The target is an ATPase (AAA superfamily)-like protein from Bifidobacterium.

Target sequence: MESADQLFTSQYRGNLYENMVVVEIVKRYQALGREPKLFYWRDSNKKEIDLIIEKGGRPLYAVEVKSSSSFNPKSFEILEDLAPDFGLPVDNRFVVYGGDESFATSHGQVIGITDLGRLVG

Starting antibody Fv, with heavy and light chains each numbered sequentially: VH: EVQLQQSGAELVKPGASVKLSCTSSGFTFTDYAMQWVKQRPEEGLEWIGRIVPRTGKTKYDPKFQGKATITVDTSSNTAYLQLNSLTSEDTALYYCTRPPVGGSSPFSYWGQGTLVTVSA VL: DIQMTQSPASLSASVGETVTITCRASGNANMFLSWFQQKQGKSPQLLVYSASYLLDGVPSRFSGSGSGTQYSLKINSLQPEDFGTYYCQHLYYGLFTFGGGTKLEIK

Modelled complex:
Amino acid sequence: MESADQLFTSQYRGNLYENMVVVEIVKRYQALGREPKLFYWRDSNKKEIDLIIEKGGRPLYAVEVKSSSSFNPKSFEILEDLAPDFGLPVDNRFVVYGGDESFATSHGQVIGITDLGRLVG
Amino acid sequence: EVQLQQSGAELVKPGASVKLSCTSSGFTFTDYAMQWVKQRPEEGLEWIGRIVPRTGKTKYDPKFQGKATITVDTSSNTAYLQLNSLTSEDTALYYCTRPPVGGSSPFSYWGQGTLVTVSA
Amino acid sequence: DIQMTQSPASLSASVGETVTITCRASGNANMFLSWFQQKQGKSPQLLVYSASYLLDGVPSRFSGSGSGTQYSLKINSLQPEDFGTYYCQHLYYGLFTFGGGTKLEIK
């Protein structure tokens, strides 16, 4: 079982871009006087969601992080497989990527690095 | 309102197969995993497996691999549980259930249950 | 793989008593440990999620606690409607496991 404590312990496991995104999200919450609860998820088939943002004891957002500046629609595949288990509808599924354009898709929301404030729930 | 309406009781013979249905309303069917849970008389709850309706992908408890097959028809918002090679141990109440919005528990909305009785 | 040890298996208590039911998970379940109540002839009902959060409408005499692998459901000042069977439930690596249940009967 993965928790927010495991997420912080796992910082040495993540890639540099993921860590930067996590730090930026935390800074956005802290600017509002809040501490976000964050963790990653891994199932028995070793499929992983990079980041789950929690609110009020419940999963709020499921986030995949990609460093590429080009959006790849396949980036939603893990979220489509795992987010329904958390009761997270399409609007609460996010791909953060290295580009600067943000837009909605039928699979979830695509967020450029400058728009991370959309992940503050 | 969220509703999960299950098919009626089944009386079946050993060795046969049965297919149970769970029809959903009041939510976007393709956004939530649909779970199946078994409860034998005077016994606890056992998770069978779940399906993601948008992709058709399934997961099963190892005890039910080969016994249970879960499918969906997204055009009718219906999930199905097929049980094969029935024995008396399959006599049970079978529930469909789904998570709440933003749920850490996958079992918040429940169908009424379908009783399957396996007898010679 | 996942082991859920729920105790006691049955418990007799009087109205007004306080009881505690325990559940031991084989892994850290903090966010993914839930408690359910099932009354005779009814579907299970979620009471507690994420170990300690009460679902809206659940009386405050119920409380969940614990972390890591040890969790408890406490019911203060039992009421007649609280008798039934209680299950803990754990999500671990994408697999969902229920504890064996605790039947709470009136003494």
């Amino acid at each position: 079982m993965e928790s927010a404590d495991q997420l912080f312990t796992s910082q040495y496991r993540g890639n540099l871009y993921e860590n930067m995104v996590v730090v930026e999200i935390v800074k956005r919450y802290q600017a509002l006087g809040r501490e976000p609860k964050l963790f990653y998820w891994r199932d028995s088939n070793k499929k992983e969601i990079d980041l789950i943002i929690e609110k009020g004891g419940r999963p709020l957002y499921a986030v995949e992080v990609k460093s590429s500046s080009s959006f790849n629609p396949k980036s939603f595949e893990i979220l489509e497989d795992l987010a329904p288990d958390f009761g997270l509808p399409v609007d609460n599924r996010f791909v953060v990527y290295g580009g600067d354009e943000s837009f909605a898709t039928s699979h979830g929301q695509v967020i450029g690095i400058t728009d991370l404030g959309r992940l503050v729930g | 309102e969220v509703q999960l309406q299950q098919s009626g009781a089944e009386l079946v013979k050993p060795g046969a197969s049965v297919k149970l249905s769970c029809t959903s309303s009041g939510f976007t069917f393709t956004d939530y995993a649909m779970q199946w849970v078994k409860q034998r008389p005077e016994e606890g709850l056992e998770w069978i497996g779940r399906i993601v309706p948008r992709t058709g992908k399934t997961k099963y408890d190892p005890k039910f691999q080969g016994k249970a097959t879960i499918t969906v028809d997204t055009s009718s918002n219906t999930a199905y549980l097929q049980l094969n090679s029935l024995t008396s141990e399959d006599t049970a109440l079978y529930y469909c259930t789904r998570p709440p919005v933003g749920g850490s528990s996958p079992f918040s909305y429940w169908g009424q249950g379908t009783l399957v009785t396996v007898s010679a | 793989d996942i082991q859920m040890t729920q105790s006691p298996a049955s418990l007799s208590a009087s109205v007004g008593e306080t009881v505690t039911i325990t559940c031991r998970a084989s892994g850290n379940a903090n966010m993914f440990l839930s408690w359910f109540q099932q009354k005779q002839g009814k579907s299970p009902q979620l009471l507690v999620y994420s170990a300690s959060y009460l679902l809206d409408g659940v009386p405050s005499r119920f409380s969940g606690s614990g972390s890591g692998t040890q969790y408890s459901l406490k019911i203060n000042s039992l009421q007649p409607e609280d008798f039934g069977t209680y299950y803990c439930q754990h999500l671990y690596y994408g697999l969902f496991t229920f504890g064996g249940g605790t039947k709470l009967e009136i003494k």

All structures and changes in binding described here come from prediction, not from measurement.

The mutant heavy D31M/light G94P is predicted to bind more weakly than the starting design. Methionine at heavy 31 still rests against target P89 but gives up the aspartate's hydrogen bond to the R93 backbone. The light proline finds no lasting contact, and heavy K59 loses its salt bridge to target D43. The start remains the working design.

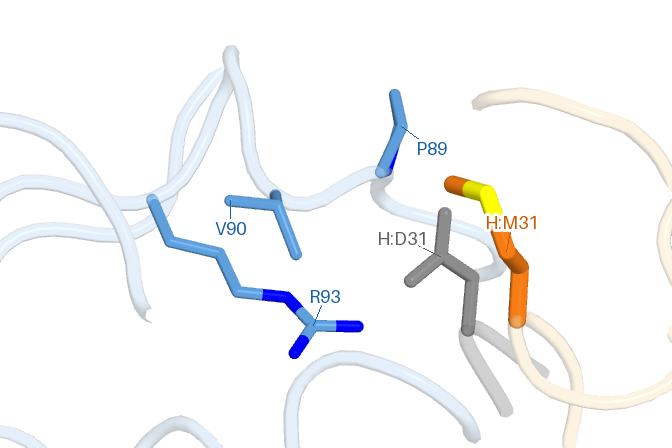
Heavy D31M near target P89, V90 and R93, with the old side chain gray, the new one orange and target residues blue. Only one of the repeated predictions is pictured each time, with dashes for its possible hydrogen bonds; the text goes by what most predictions agree on, which may be fewer bonds.

With heavy K59L/G103M, predicted affinity is far lower. Heavy K59 pairs with target D43 and D85, which leucine cannot do, and heavy G103 forms a backbone hydrogen bond with target F86, where a side chain may crowd the loop. The mutant cannot be placed reliably, so both explanations are inferences.

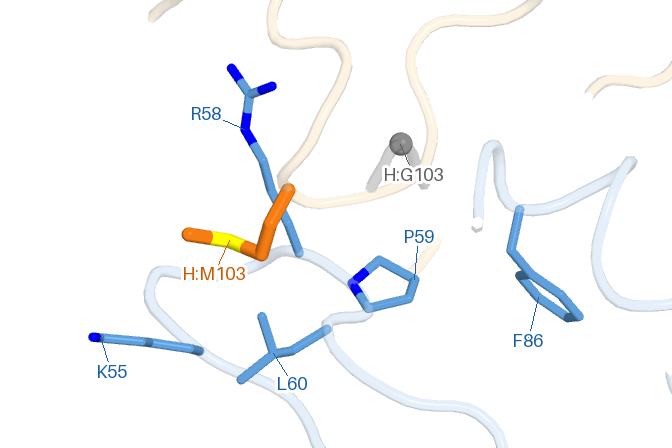
Heavy G103M, laid onto the earlier pose, near target R58, P59 and F86.

Heavy P106V/light L91F is computed to be favorable. Leucine at light 91 reaches only target W41, whereas phenylalanine also meets D85 and F86. Heavy 106 goes from grazing D85 to having no stable partner. A ring settling between two target aromatics is the likelier source of the gain, although the substitutions are not tested apart. Both enter the working design.

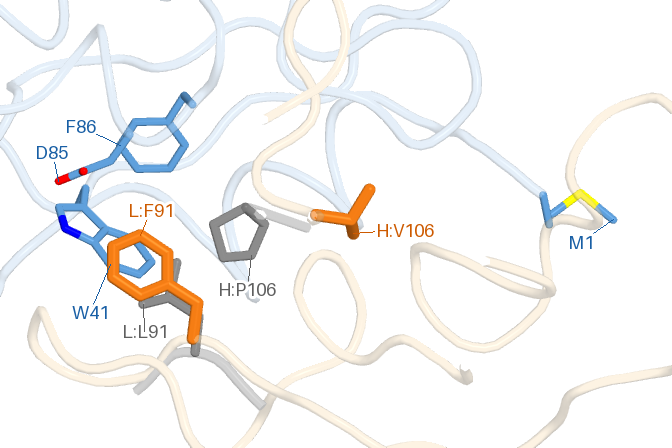
Light L91F and heavy P106V with target W41, D85 and F86.

The modelled interface deteriorates with heavy G102Q/light F91I. Glutamine adds a hydrogen bond to the target K55 backbone and leans on R58, but isoleucine keeps only W41 of the ring's three partners. Light Y49 also loses its hydrogen bond to R58. This fits a preference for phenylalanine at light 91, and the working design retains it.

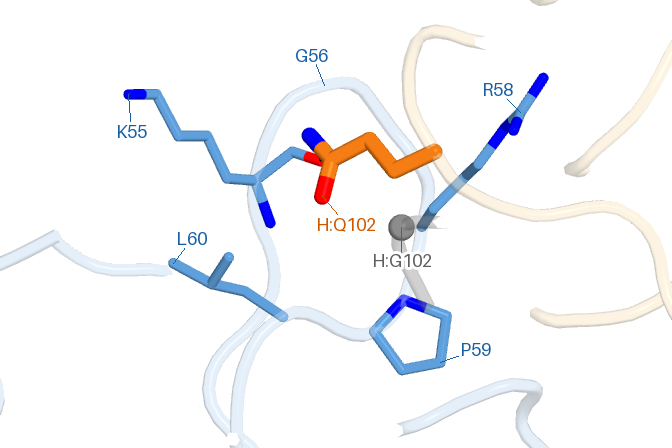
Heavy G102Q beside target K55, R58 and P59.

Heavy G103L/light Y53T is much less likely to bind, by the model. The glycine only skims target P59, F86 and G87, while leucine contacts L60 and N92 and makes a backbone hydrogen bond with R58. At light 53, threonine largely loses the tyrosine's contact with target G56 and G57. Glycines expose a stretch of backbone that a flat ring can cover, so this loss may matter.

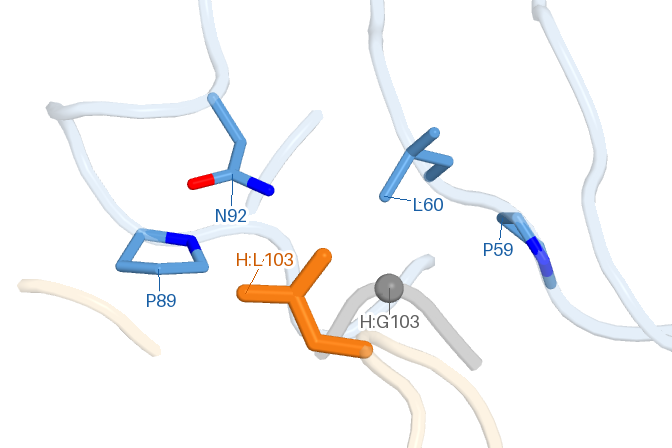
Heavy G103L near target P59, L60 and N92, with the old binder laid onto the new pose.

Heavy S104F/light F32M leaves predicted affinity about the same. Heavy 104 trades a backbone hydrogen bond with target F86 for ring contacts with R58, P59 and F86. Methionine at light 32 keeps target W41 but lets go of F39 and F86. One aromatic may be compensating for the other, and neither substitution is carried forward.

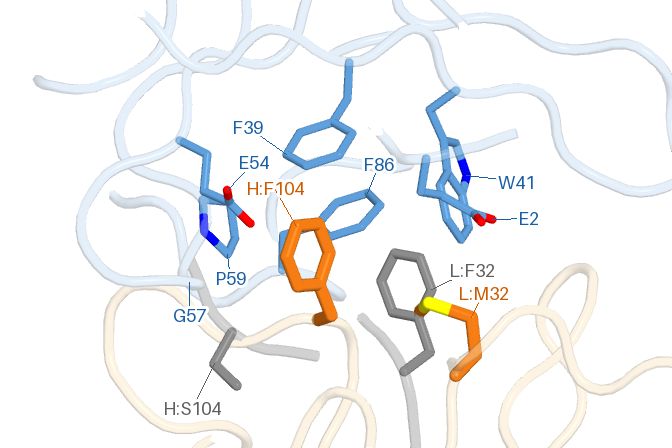
Heavy S104F and light F32M around target F39, W41, P59 and F86, with the old binder laid onto the new pose.

The combination heavy V52L/light G94V is computed to be unfavorable. Leucine sits against target P84 just as valine does, and light V94 gains contact with D85. However, the antibody shifts, breaking heavy R50's hydrogen bond to the target D81 backbone and heavy K59's salt bridge to D43. The added bulk probably displaces the binder.

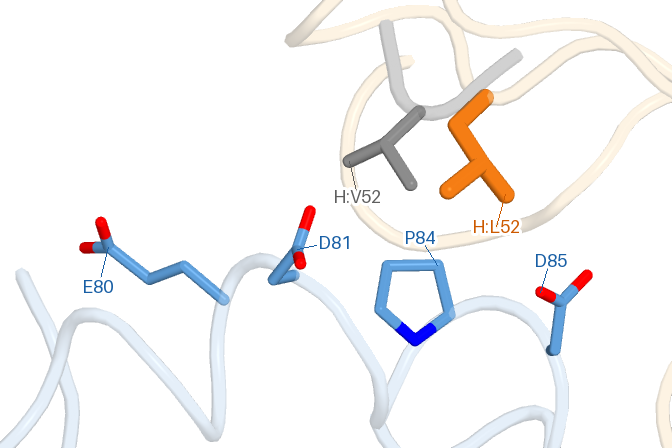
Heavy V52L beside target D81, P84 and D85.

Heavy K57R/light F96W is predicted to bind more tightly. Lysine at heavy 57 already touches target D81, but arginine forms a salt bridge with it, despite remaining near the positive K47. Its longer reach and broad charged group plausibly suit this acidic helix. Light 96 has no persistent contact as either residue, though an indirect effect is possible. Heavy V101 now meets target R58, and heavy G103 bonds backbone to backbone with P59. This mutant becomes the working design.

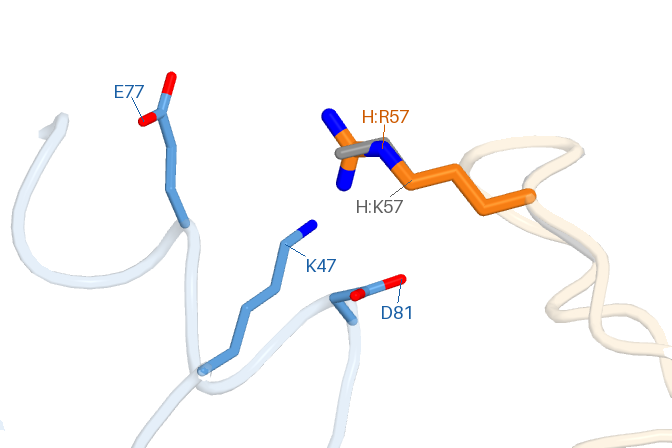
Heavy K57R among target K47, E77 and D81.

For heavy G103I/light Y93K, the modelled interface deteriorates sharply. Isoleucine exchanges the bond with target P59 for one with R58 and touches L60 and P89. Light Y93 lies against target D43 and S44 and hydrogen-bonds to S44, and lysine loses all of this, merely brushing W41. Heavy K59 also separates from D43, so both substitutions may contribute.

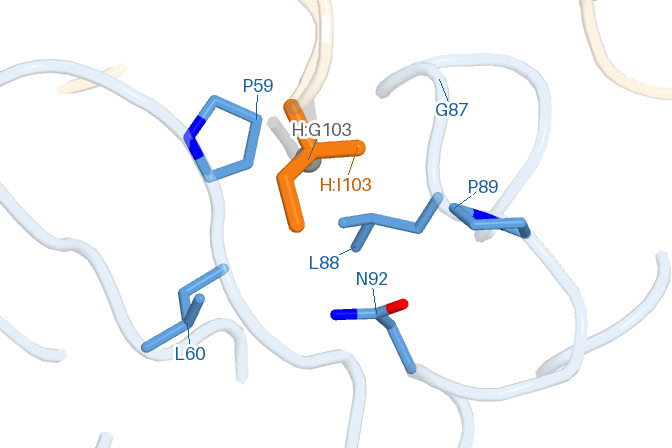
Heavy G103I near target P59, L60 and P89.

Predicted affinity is much lower for heavy G103R/light F91W. Arginine loses the backbone bond with target P59 and only grazes R58 and G87. Tryptophan drops target W41 and F86 and scarcely reaches D85. Being aromatic seems insufficient at light 91, where the larger ring may not fit.

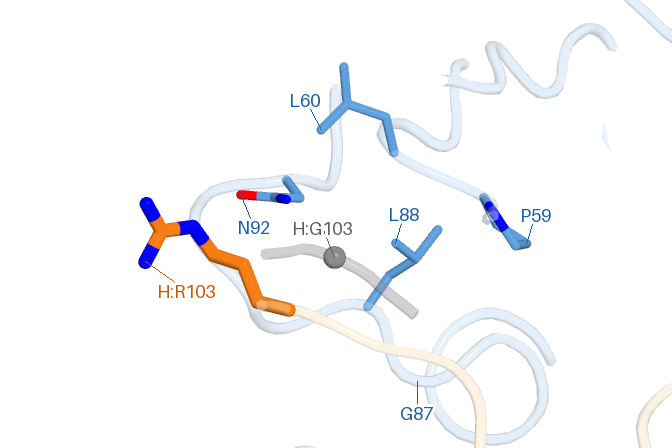
Heavy G103R near target P59, L60 and G87.

Heavy G103A/light G94S is computed to be strongly unfavorable. Even alanine loses the backbone bond with target P59. Serine gains contact with target D85, but light F32 leaves F86, and light Y93 loses a backbone bond with S44. Since small and large replacements at heavy 103 fare alike, the loop may need a conformation or close approach that only glycine allows.

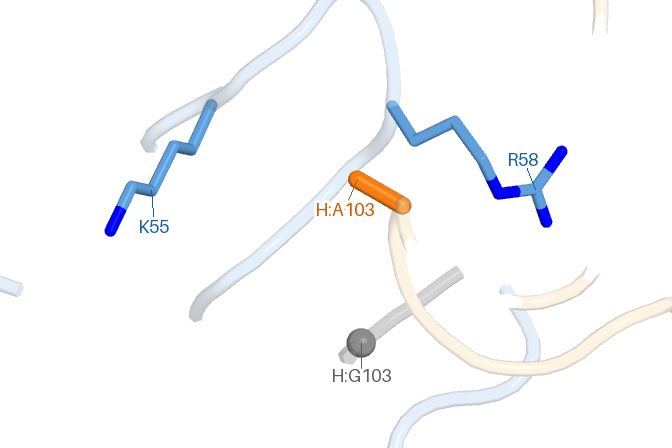
Heavy G103A near target K55 and R58, with the old binder laid onto the new pose.

By the model, heavy P99E/light S50R is less likely to bind. Glutamate keeps the proline's contact with target D85 but brings a like charge to it. Arginine gains a salt bridge to target E54 at the cost of the serine's hydrogen bond to the G57 backbone. Light F32 also loses W41 and F86, so the new salt bridge apparently cannot offset the disruption.

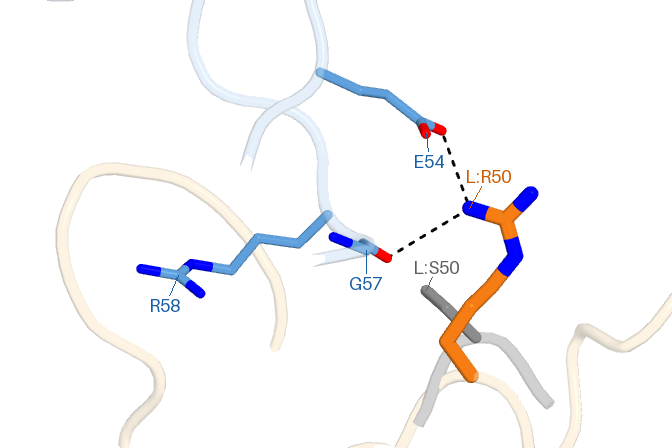
Light S50R beside target E54, G57 and R58.

The mutant heavy D31R/light Y92F is predicted to bind far more weakly. Arginine stays against target P89 but hydrogen-bonds to the G87 backbone instead of R93, whose positive charge may repel it. Light F92 gains target W41 and F86, which the tyrosine hardly engages. The antibody moves, however, and light F32 loses W41 while heavy K59 loses D43.

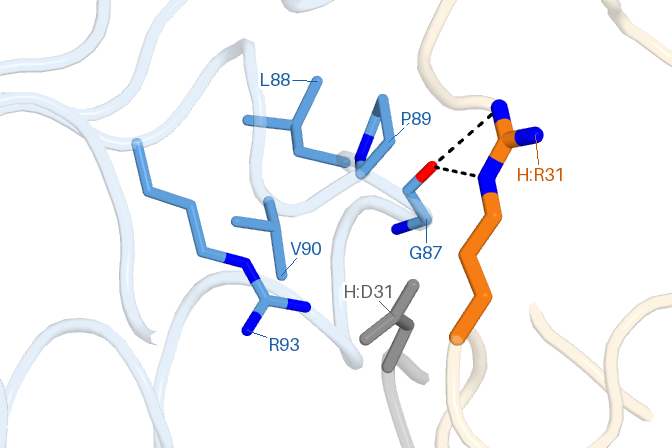
Heavy D31R near target G87, P89 and R93.

With heavy R54L/light Y49S, the modelled interface deteriorates greatly. Leucine removes a positive charge close to target R93, which might be expected to help, but it only skims E80. Serine replaces the tyrosine's contact with target G57 with a hydrogen bond to its backbone. Loss of the ring may be costly, though the contacts do not explain so large a drop.

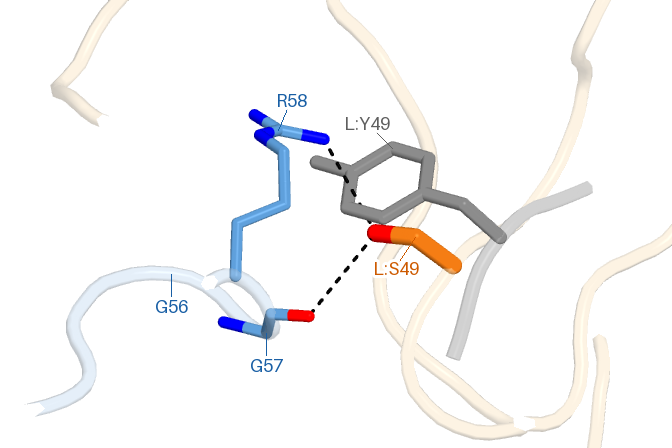
Light Y49S beside target G56, G57 and R58.

Heavy P99R/light F91R is far less likely to bind, by the model. Both original residues touch target D85, so arginines might seem attractive. Yet they put long, charged chains in place of a rigid proline and the ring that meets target W41 and F86. No dependable structure emerges, leaving crowding and lost aromatic contact as conjectures.

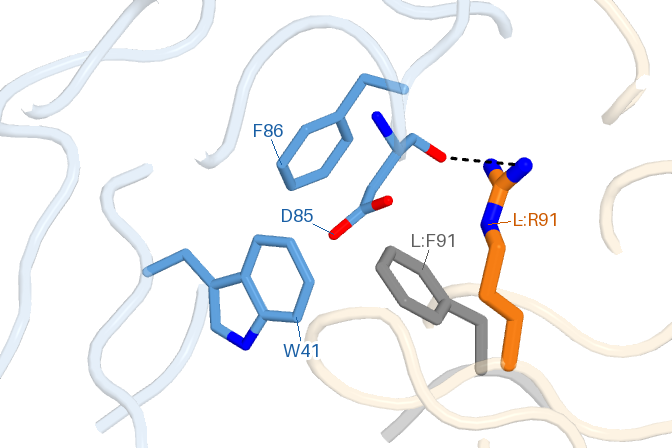
Light F91R with target W41, D85 and F86.

The best design carries heavy K57R/P106V and light L91F/F96W. Its predicted affinity is far higher than that of the start, and its interface is modelled with confidence, with heavy V106 now lying against target R58.

Final sequence: VH: EVQLQQSGAELVKPGASVKLSCTSSGFTFTDYAMQWVKQRPEEGLEWIGRIVPRTGRTKYDPKFQGKATITVDTSSNTAYLQLNSLTSEDTALYYCTRPPVGGSSVFSYWGQGTLVTVSA VL: DIQMTQSPASLSASVGETVTITCRASGNANMFLSWFQQKQGKSPQLLVYSASYLLDGVPSRFSGSGSGTQYSLKINSLQPEDFGTYYCQHFYYGLWTFGGGTKLEIK

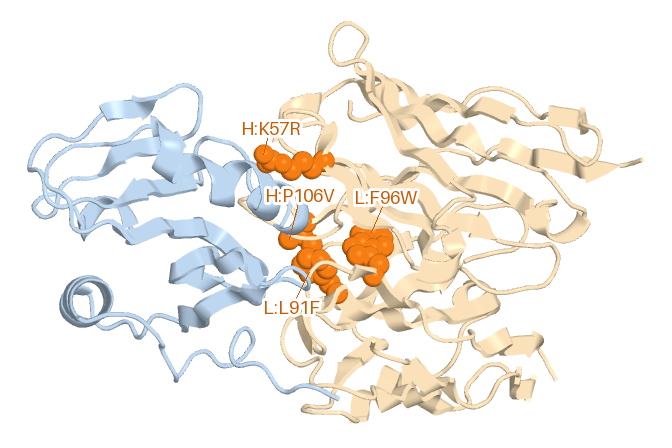
The final complex, with the target pale blue, the binder pale orange and side chains that differ from the start as orange spheres.

Every substitution was tried in a pair, so preferences at single positions are inferred. The predictions favor phenylalanine at light 91 and 32 against the target's aromatic patch of F39, W41 and F86. They favor positive side chains facing its acids: heavy R57 at D81, heavy R50 at D85 and heavy K59 at D43. Along the target's loops, they favor light Y49, S50 and Y53 around G57, light Y93 at D43 and S44, and heavy D31 at P89 and R93. Compact heavy A33, V52 and P99 suit the surface around target P84 and D85.

The most consistent warning is against replacing heavy G103, since every such mutant is predicted to bind far more weakly. The predictions also lean against side chains at light G94, against isoleucine, tryptophan or arginine at light 91, and against charge at heavy 99. Adding a contact is rarely favorable in these models when it disturbs the aromatic contacts, backbone hydrogen bonds or salt bridges already in place.